The target is a tetrapyrrole methylase domain-containing protein from Gammaproteobacteria.

Target sequence: MQGSLVCTGTGITLGSHISPLSRSYIEQADVVFVLVADGITEKWIEQMNADVRSLQPYYQEGKSRMITYREMVAAMLAEVTAGKKVVGAFYGHPGVFAWVPHNAIEQARKLYHGYVGQFF

Starting minibinder: SELEEFALLLRLLELDASTLSAPLRELRRAARRLIARFREASRRGDEEGMERANRGLDRVRRAVVREIRSQ

The predicted pose of the binder on its target:
């Protein structure tokens, strides 16, 4: 079974709406990984899917930022490799704060699974 | 939280310069330089360069929070 990966943004403005396209992907996913700064947005995503997993616990005092990022990517890709429809919902902008979604997409494309893409 | 503080830094990058104090404009320039350094290190697989840029961004993030609280 082919896995898939979609990474989407939730906006960085408090109260930003999740687009109809993002909501559709979140609702249809087998698992949703979230890294958002807004607890209201996180609760809304939890209402859209039964398996929502926060990436926030990977942050720990004294832990290398790059180790943290690689572990987040590895968690997402494990589900893709298992044939799951995976969505990553990230607050933020391209660049260093978006390394996790960009790296996950890059690696997933090398492994070739079903749909692999992102939209912010 | 740390994520909330990063969200403030991201907001700084989007705001019109005319709405920012001179210290915040300087911090935004520093953040942009560090983001560029992170991206360049990433392209060449330079993990130590990425770590250095991340440490610099952590310092800028904390300085942004302090500056906002002082206003």
């Amino acid at each position: 079974m082919q896995g898939s990966l979609v990474c989407t943004g939730t906006g960085i403005t408090l109260g930003s709406h999740i687009s109809p396209l993002s909501r559709s992907y979140i609702e249809q996913a087998d698992v949703v990984f979230v890294l958002v700064a807004d607890g209201i947005t996180e609760k809304w995503i939890e209402q859209m899917n039964a398996d929502v997993r926060s990436l926030q616990p990977y942050y720990q005092e004294g832990k290398s930022r790059m180790i943290t990022y690689r572990e987040m990517v590895a968690a997402m890709l494990a589900e893709v490799t298992a044939g799951k429809k995976v969505v990553g919902a990230f607050y933020g902008h391209p660049g260093v704060f978006a390394w996790v979604p960009h790296n996950a997409i890059e690696q997933a494309r090398k492994l070739y699974h079903g749909y692999v893409g992102q939209f912010f | 939280s740390e994520l909330e503080e990063f969200a403030l830094l991201l907001r700084l990058l989007e705001l019109d310069a005319s709405t920012l104090s001179a210290p915040l404009r300087e911090l935004r320039r520093a953040a942009r330089r560090l983001i560029a350094r992170f991206r360049e290190a990433s392209r060449r697989g330079d993990e130590e360069g990425m770590e250095r840029a991340n440490r610099g961004l952590d310092r800028v993030r904390r300085a942004v929070v302090r500056e906002i609280r002082s206003q």

Every structure here is modeled, and every binding outcome is predicted from those models rather than measured.

Round 1 tries Ala7Phe/Phe38Trp/Glu51His on the binder. Ala7 touches target Tyr91, Phe38 sits against target Met66, Val96 and Trp99, and Glu51 hydrogen-bonds to target Ser64. The variant scores below the starting design. No reliable binding arrangement emerges; crowding by the larger rings is plausible, but no replacement can be singled out.

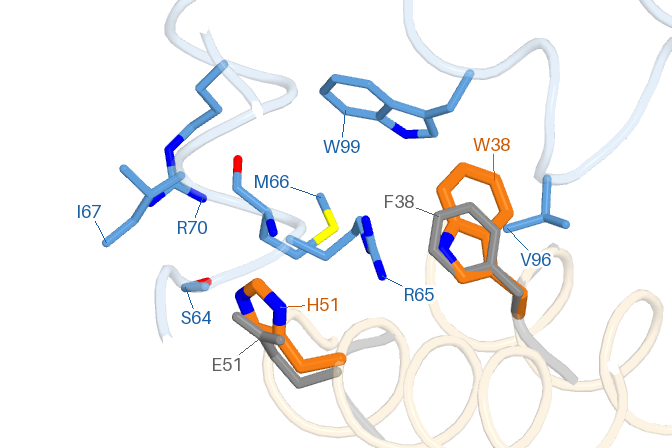
Phe38Trp and Glu51His on the earlier pose near target Ser64, Met66, Val96 and Trp99, with old side chains gray, new ones orange and target residues blue. Each close-up shows one of several predicted models, with close polar atoms joined by dashes; the text counts only contacts that most of the models share.

Round 2 makes Glu2Lys/Glu14Asp/Met50Leu. Glu2 forms a salt bridge with target Arg65, Glu14 touches target His93, and Met50 lies against target Met66 and Trp99. Predicted affinity is lower, and the binder's placement is uncertain. Lys2 may be repelled by the arginine that glutamate attracted.

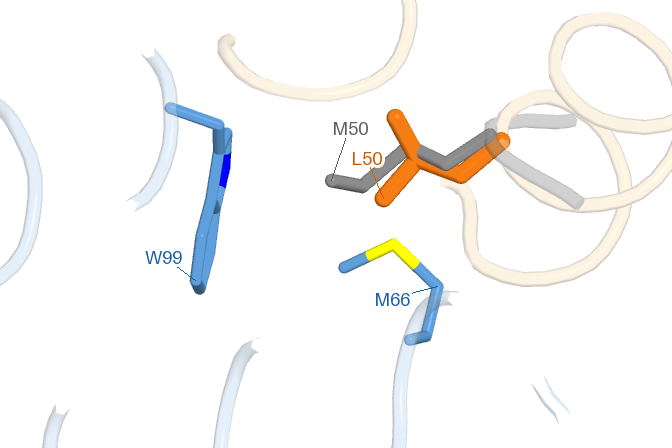
Met50Leu on the earlier pose, beside target Met66 and Trp99.

Round 3 tests Ala7Leu/Leu10Val/Arg61Trp. Ala7 and Leu10 both meet target Tyr91, Leu10 also reaches target Ile12 and Phe97, and Arg61 lies near the like-charged target Arg65. The calculation disfavors the variant and gives no dependable complex. Any relief of charge repulsion may be outweighed by added bulk at 7 or lost reach at 10.

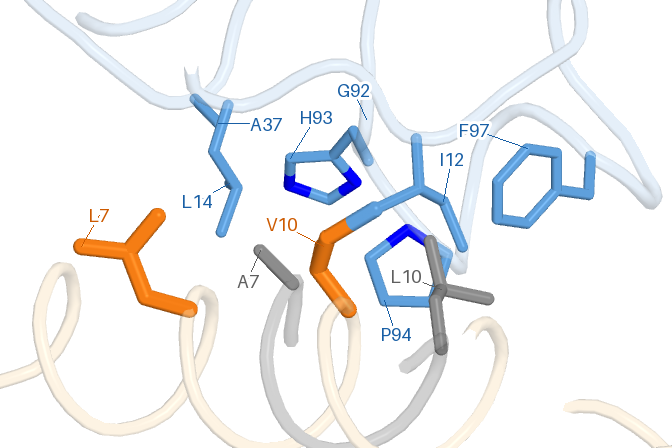
Leu10Val and Ala7Leu near target Ile12, Ala37, His93 and Phe97.

Round 4 makes only Leu9Tyr, at a first-helix position with no consistent target contact. This is a poorer predicted binder, with no trustworthy docking. The contacts do not explain why.

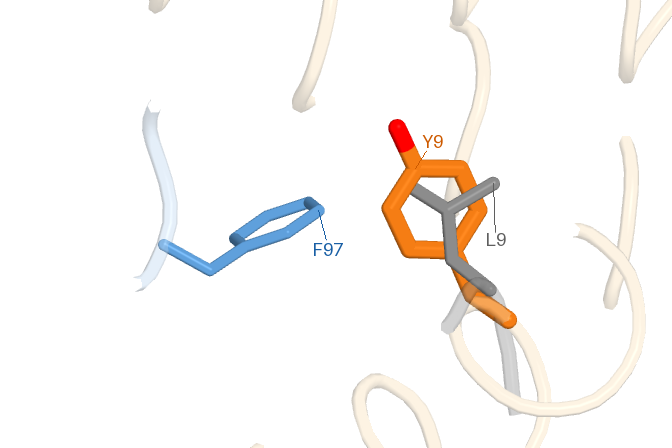
Leu9Tyr on the earlier pose, near target Phe97.

Round 5 combines Phe6Val/Leu9Tyr/Phe38Leu. Phe6 rests against target Arg65 and Phe97, Phe38 against target Met66, Val96 and Trp99, and Leu9 has no regular partner. By the model, the variant is less likely to bind, and its position is unresolved. Tyr9 was disfavored alone, so the cost of losing the phenylalanines is unclear.

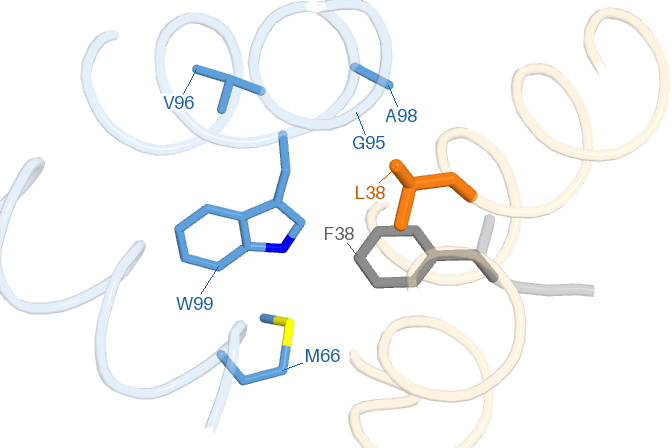
Phe38Leu beside target Met66, Val96 and Trp99.

Round 6 tries Glu14Arg/Asn54His. Glu14 touches target His93, and Asn54, on the third helix, touches target Arg65. Predicted affinity is higher, and both replacements enter the running best. His54 lies against target Arg65, Tyr69 and Val96 and hydrogen-bonds to Tyr69, while Arg14 finds no lasting partner. A ring offering both surface and a hydrogen bond is the likelier contributor, though the pair is not separated.

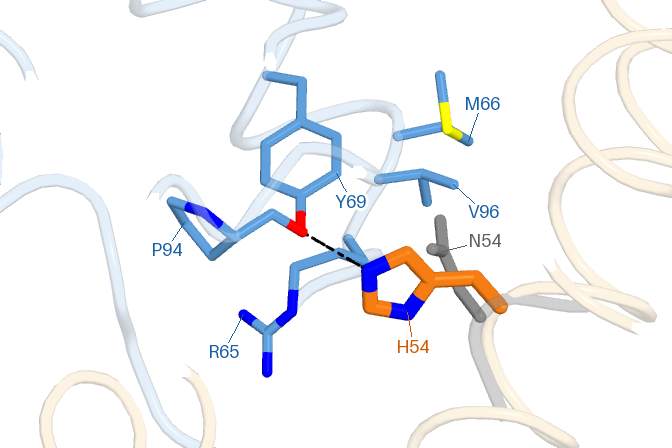
Asn54His among target Arg65, Tyr69 and Val96.

Round 7 makes Thr19Leu/Ser42Asp. Thr19 is a loop residue without stable target contact, and Ser42 hydrogen-bonds to target Trp99. The variant scores about level with the running best, and neither replacement is kept. Asp42 preserves the bond and Leu19 gains no partner, which fits the unchanged prediction.

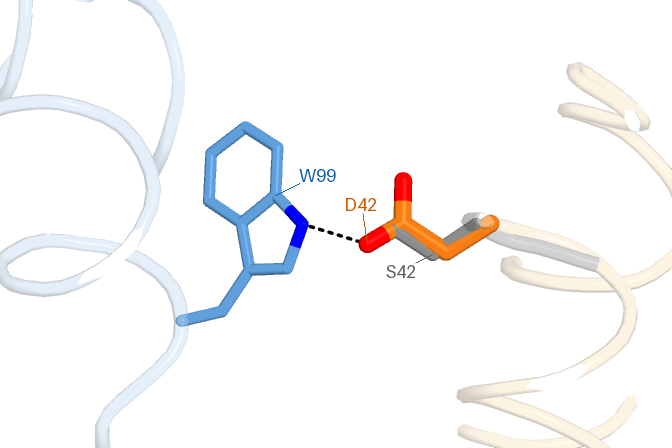
Ser42Asp beside target Trp99.

Round 8 tests Glu2Ile, replacing a salt-bridge partner of target Arg65. The calculation favors it, and it becomes the running best. Ile2 settles against target Tyr59, binder Asp58 regains a salt bridge with Arg65, and binder Leu3 and Leu10 recover contacts with target Gln56 and Tyr91, respectively. The binder seems to gain hydrophobic contact while still compensating the arginine's charge.

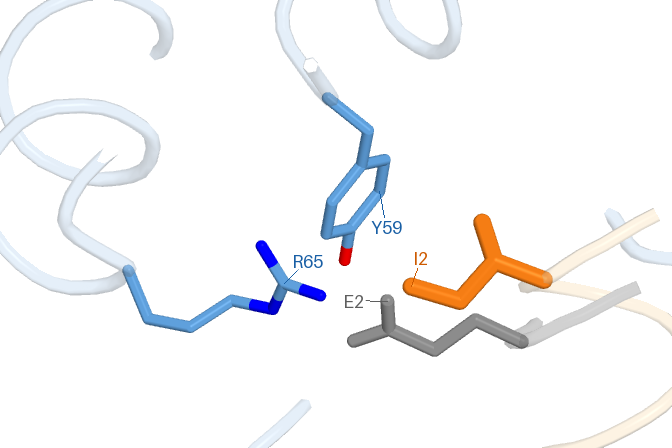
Glu2Ile with target Tyr59 and Arg65.

Round 9 makes Phe6Met, where the ring leans on target Phe97. The variant scores below the running best. Met6 holds no consistent contact, suggesting that the flexible chain gives up the Phe97 interaction and supplies nothing in return.

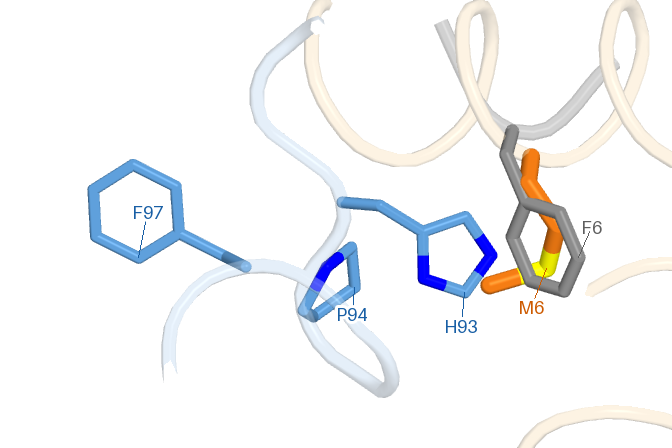
Phe6Met near target His93, Pro94 and Phe97.

Round 10 tries Leu3Glu/Leu10Phe/Phe38Ala. Leu3 touches target Leu35, Ala37, Gln56 and Tyr59; Leu10, target Tyr91, Gly92, His93 and Phe97; and Phe38, target Met66, Val96 and Trp99. Predicted affinity is far lower. The binder shifts: Glu3 approaches the like-charged target Glu42, Phe10 meets target His93 and Pro94, and Ala38 loses touch. Disturbing several hydrophobic anchors probably outweighs a new salt bridge from binder Arg62 to target Glu61.

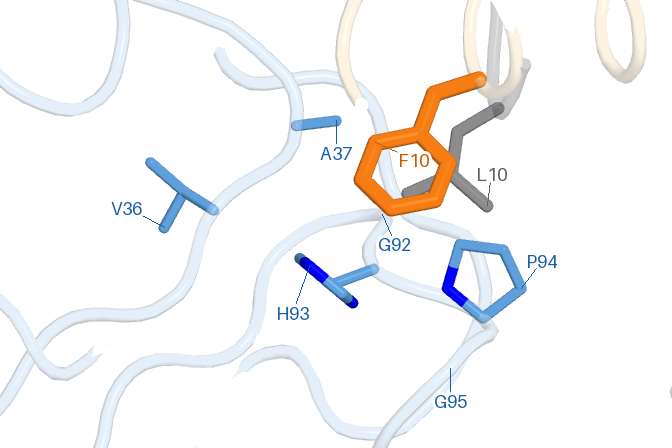
Leu10Phe near target Gly92, His93 and Pro94, with the old binder laid onto the new pose.

Round 11 makes Asp58Gly, at the third-helix residue paired with target Arg65. The result is a much poorer predicted binder. Gly58 makes no lasting contact. With Glu2 already gone, this likely removes the arginine's remaining countercharge, and glycine may also loosen the helix.

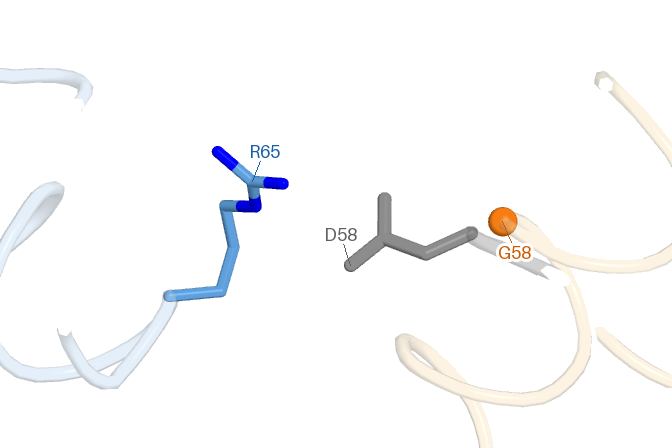
Asp58Gly opposite target Arg65.

Round 12 tests Phe6Asn/Ala7Gly/Arg39Gln. Phe6 touches target Phe97, Ala7 touches target Tyr91, and Arg39 grazes target His93, Pro94 and Gly95. The variant is more likely to bind, by the model, and all three replacements carry forward. Asn6 hydrogen-bonds to Tyr91 while still touching Phe97, Gly7 brushes target Ala37, and Gln39 rests on Gly95. Binder Leu9 also reaches Phe97. Smaller residues may let the first helix sit closer, with Asn6 adding a bond that methionine did not.

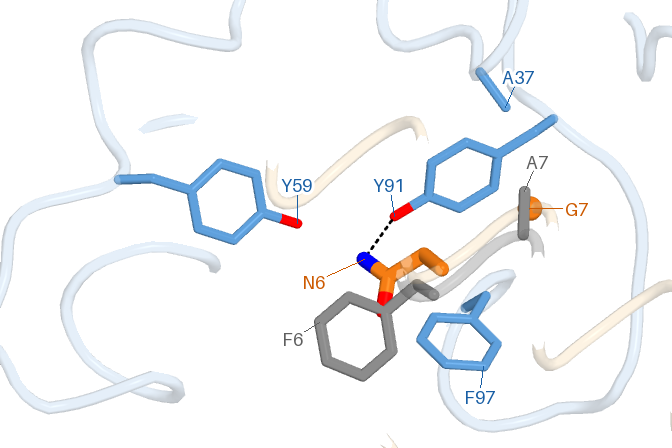
Phe6Asn and Ala7Gly near target Ala37, Tyr91 and Phe97.

Round 13 makes Leu12Val/Ser18Ala, in the first helix and following loop, neither regularly touching the target. Predicted affinity is essentially unchanged, and the running best stands. The new residues also stay out of contact, which probably explains it.

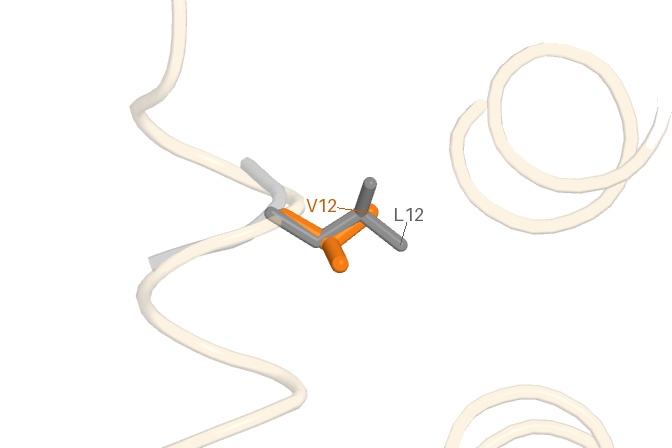
Leu12Val, with no target residue close enough to draw.

Round 14 tries Leu3Pro/Arg11Gln/Ser42Asp. Leu3 touches target Leu35, Gln56, Tyr59 and Tyr91, Arg11 hydrogen-bonds to the backbone of target Ile12, and Ser42 now only skims target Trp99. The variant scores above the running best and replaces it. Pro3 retains Leu35, Gln56 and Tyr59; Gln11 keeps the backbone bond and nestles against target Ile12 and Thr13; Asp42 hydrogen-bonds to Trp99. Proline is often tolerated in a helix's first turn. Asp42 brought no evident gain earlier, so the other two may matter more.

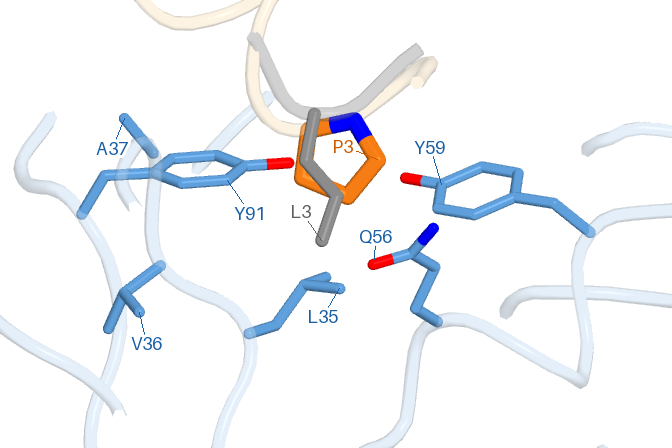
Leu3Pro among target Leu35, Gln56, Tyr59 and Tyr91.

Round 15 combines Phe38Ile/Met50Phe/Asp58Trp. Phe38 and Met50 share target Met66 and Trp99, and Asp58 pairs with target Arg65. The calculation strongly disfavors the variant, and no credible complex emerges. Losing the aspartate could suffice, as in round 11, though the reshaped hydrophobic pair may contribute.

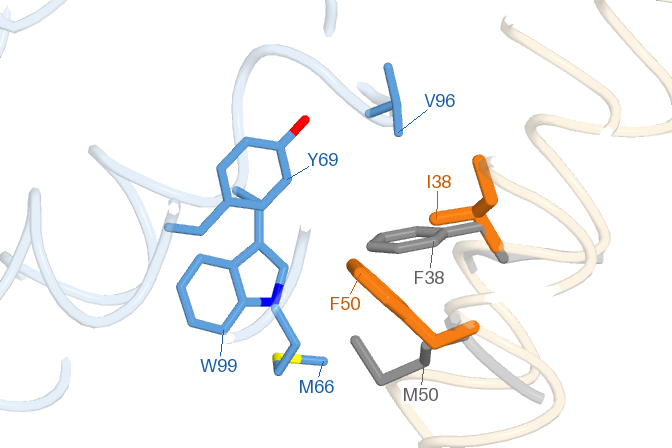
Met50Phe and Phe38Ile near target Met66, Tyr69, Val96 and Trp99.

Round 16 makes Leu10Ile/Leu15Met/Ala17Pro. Leu10 touches target Ile12, Tyr91, Pro94 and Phe97; the other two are loop residues without steady partners. This is a better predicted binder, and all three are kept. Ile10 exchanges Pro94 for target His93, while Met15 and Pro17 stay out of contact. Binder Leu13 reaches Phe97 and Arg14 hydrogen-bonds to His93 and the target Gly92 backbone, although Gln11 loses its backbone bond. The helix's end may be reseated, through either the isoleucine or the altered loop.

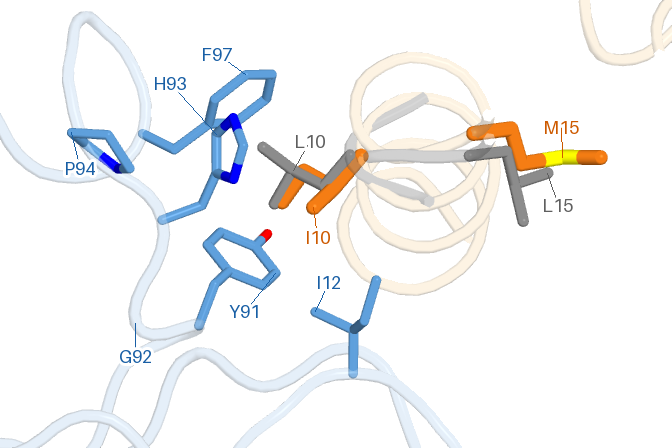
Leu10Ile and Leu15Met with target Ile12, Tyr91, His93 and Phe97.

The round 16 design is the best overall, with a confidently modeled interface and predicted affinity far above the start.

Final sequence: SIPEENGLLIQLLRMDPSTLSAPLRELRRAARRLIARFQEADRRGDEEGMERAHRGLDRVRRAVVREIRSQ

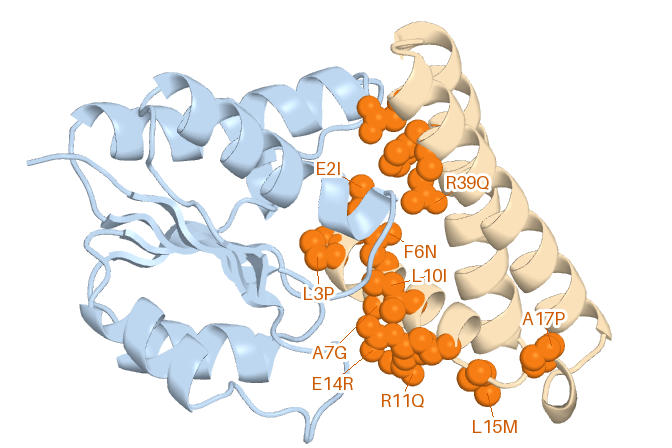
The final complex, target pale blue and binder pale orange, with side chains that differ from the start as orange spheres.

The predictions favor a first helix with compact nonpolar residues: Ile2 and Pro3 against target Tyr59, tiny Gly7, and Leu9, Ile10 and Leu13 around target Phe97. Polar side chains are favored where they find partners, with binder Asn6 at target Tyr91, Arg14 at Gly92 and His93, Asp42 at Trp99 and His54 at Tyr69. Binder Phe38 and Met50 cover target Met66 and Trp99, while Glu47 and Glu51 bond to target Arg70 and Ser64.

The clearest single-replacement evidence favors isoleucine over glutamate at binder position 2 and keeping Asp58 opposite target Arg65, and disfavors Tyr9 and Met6. Bulk at 7, valine or phenylalanine at 10, lysine at 2, glutamate at 3 and changes to Phe38 or Met50 also look worth avoiding, although these were only tested in combination.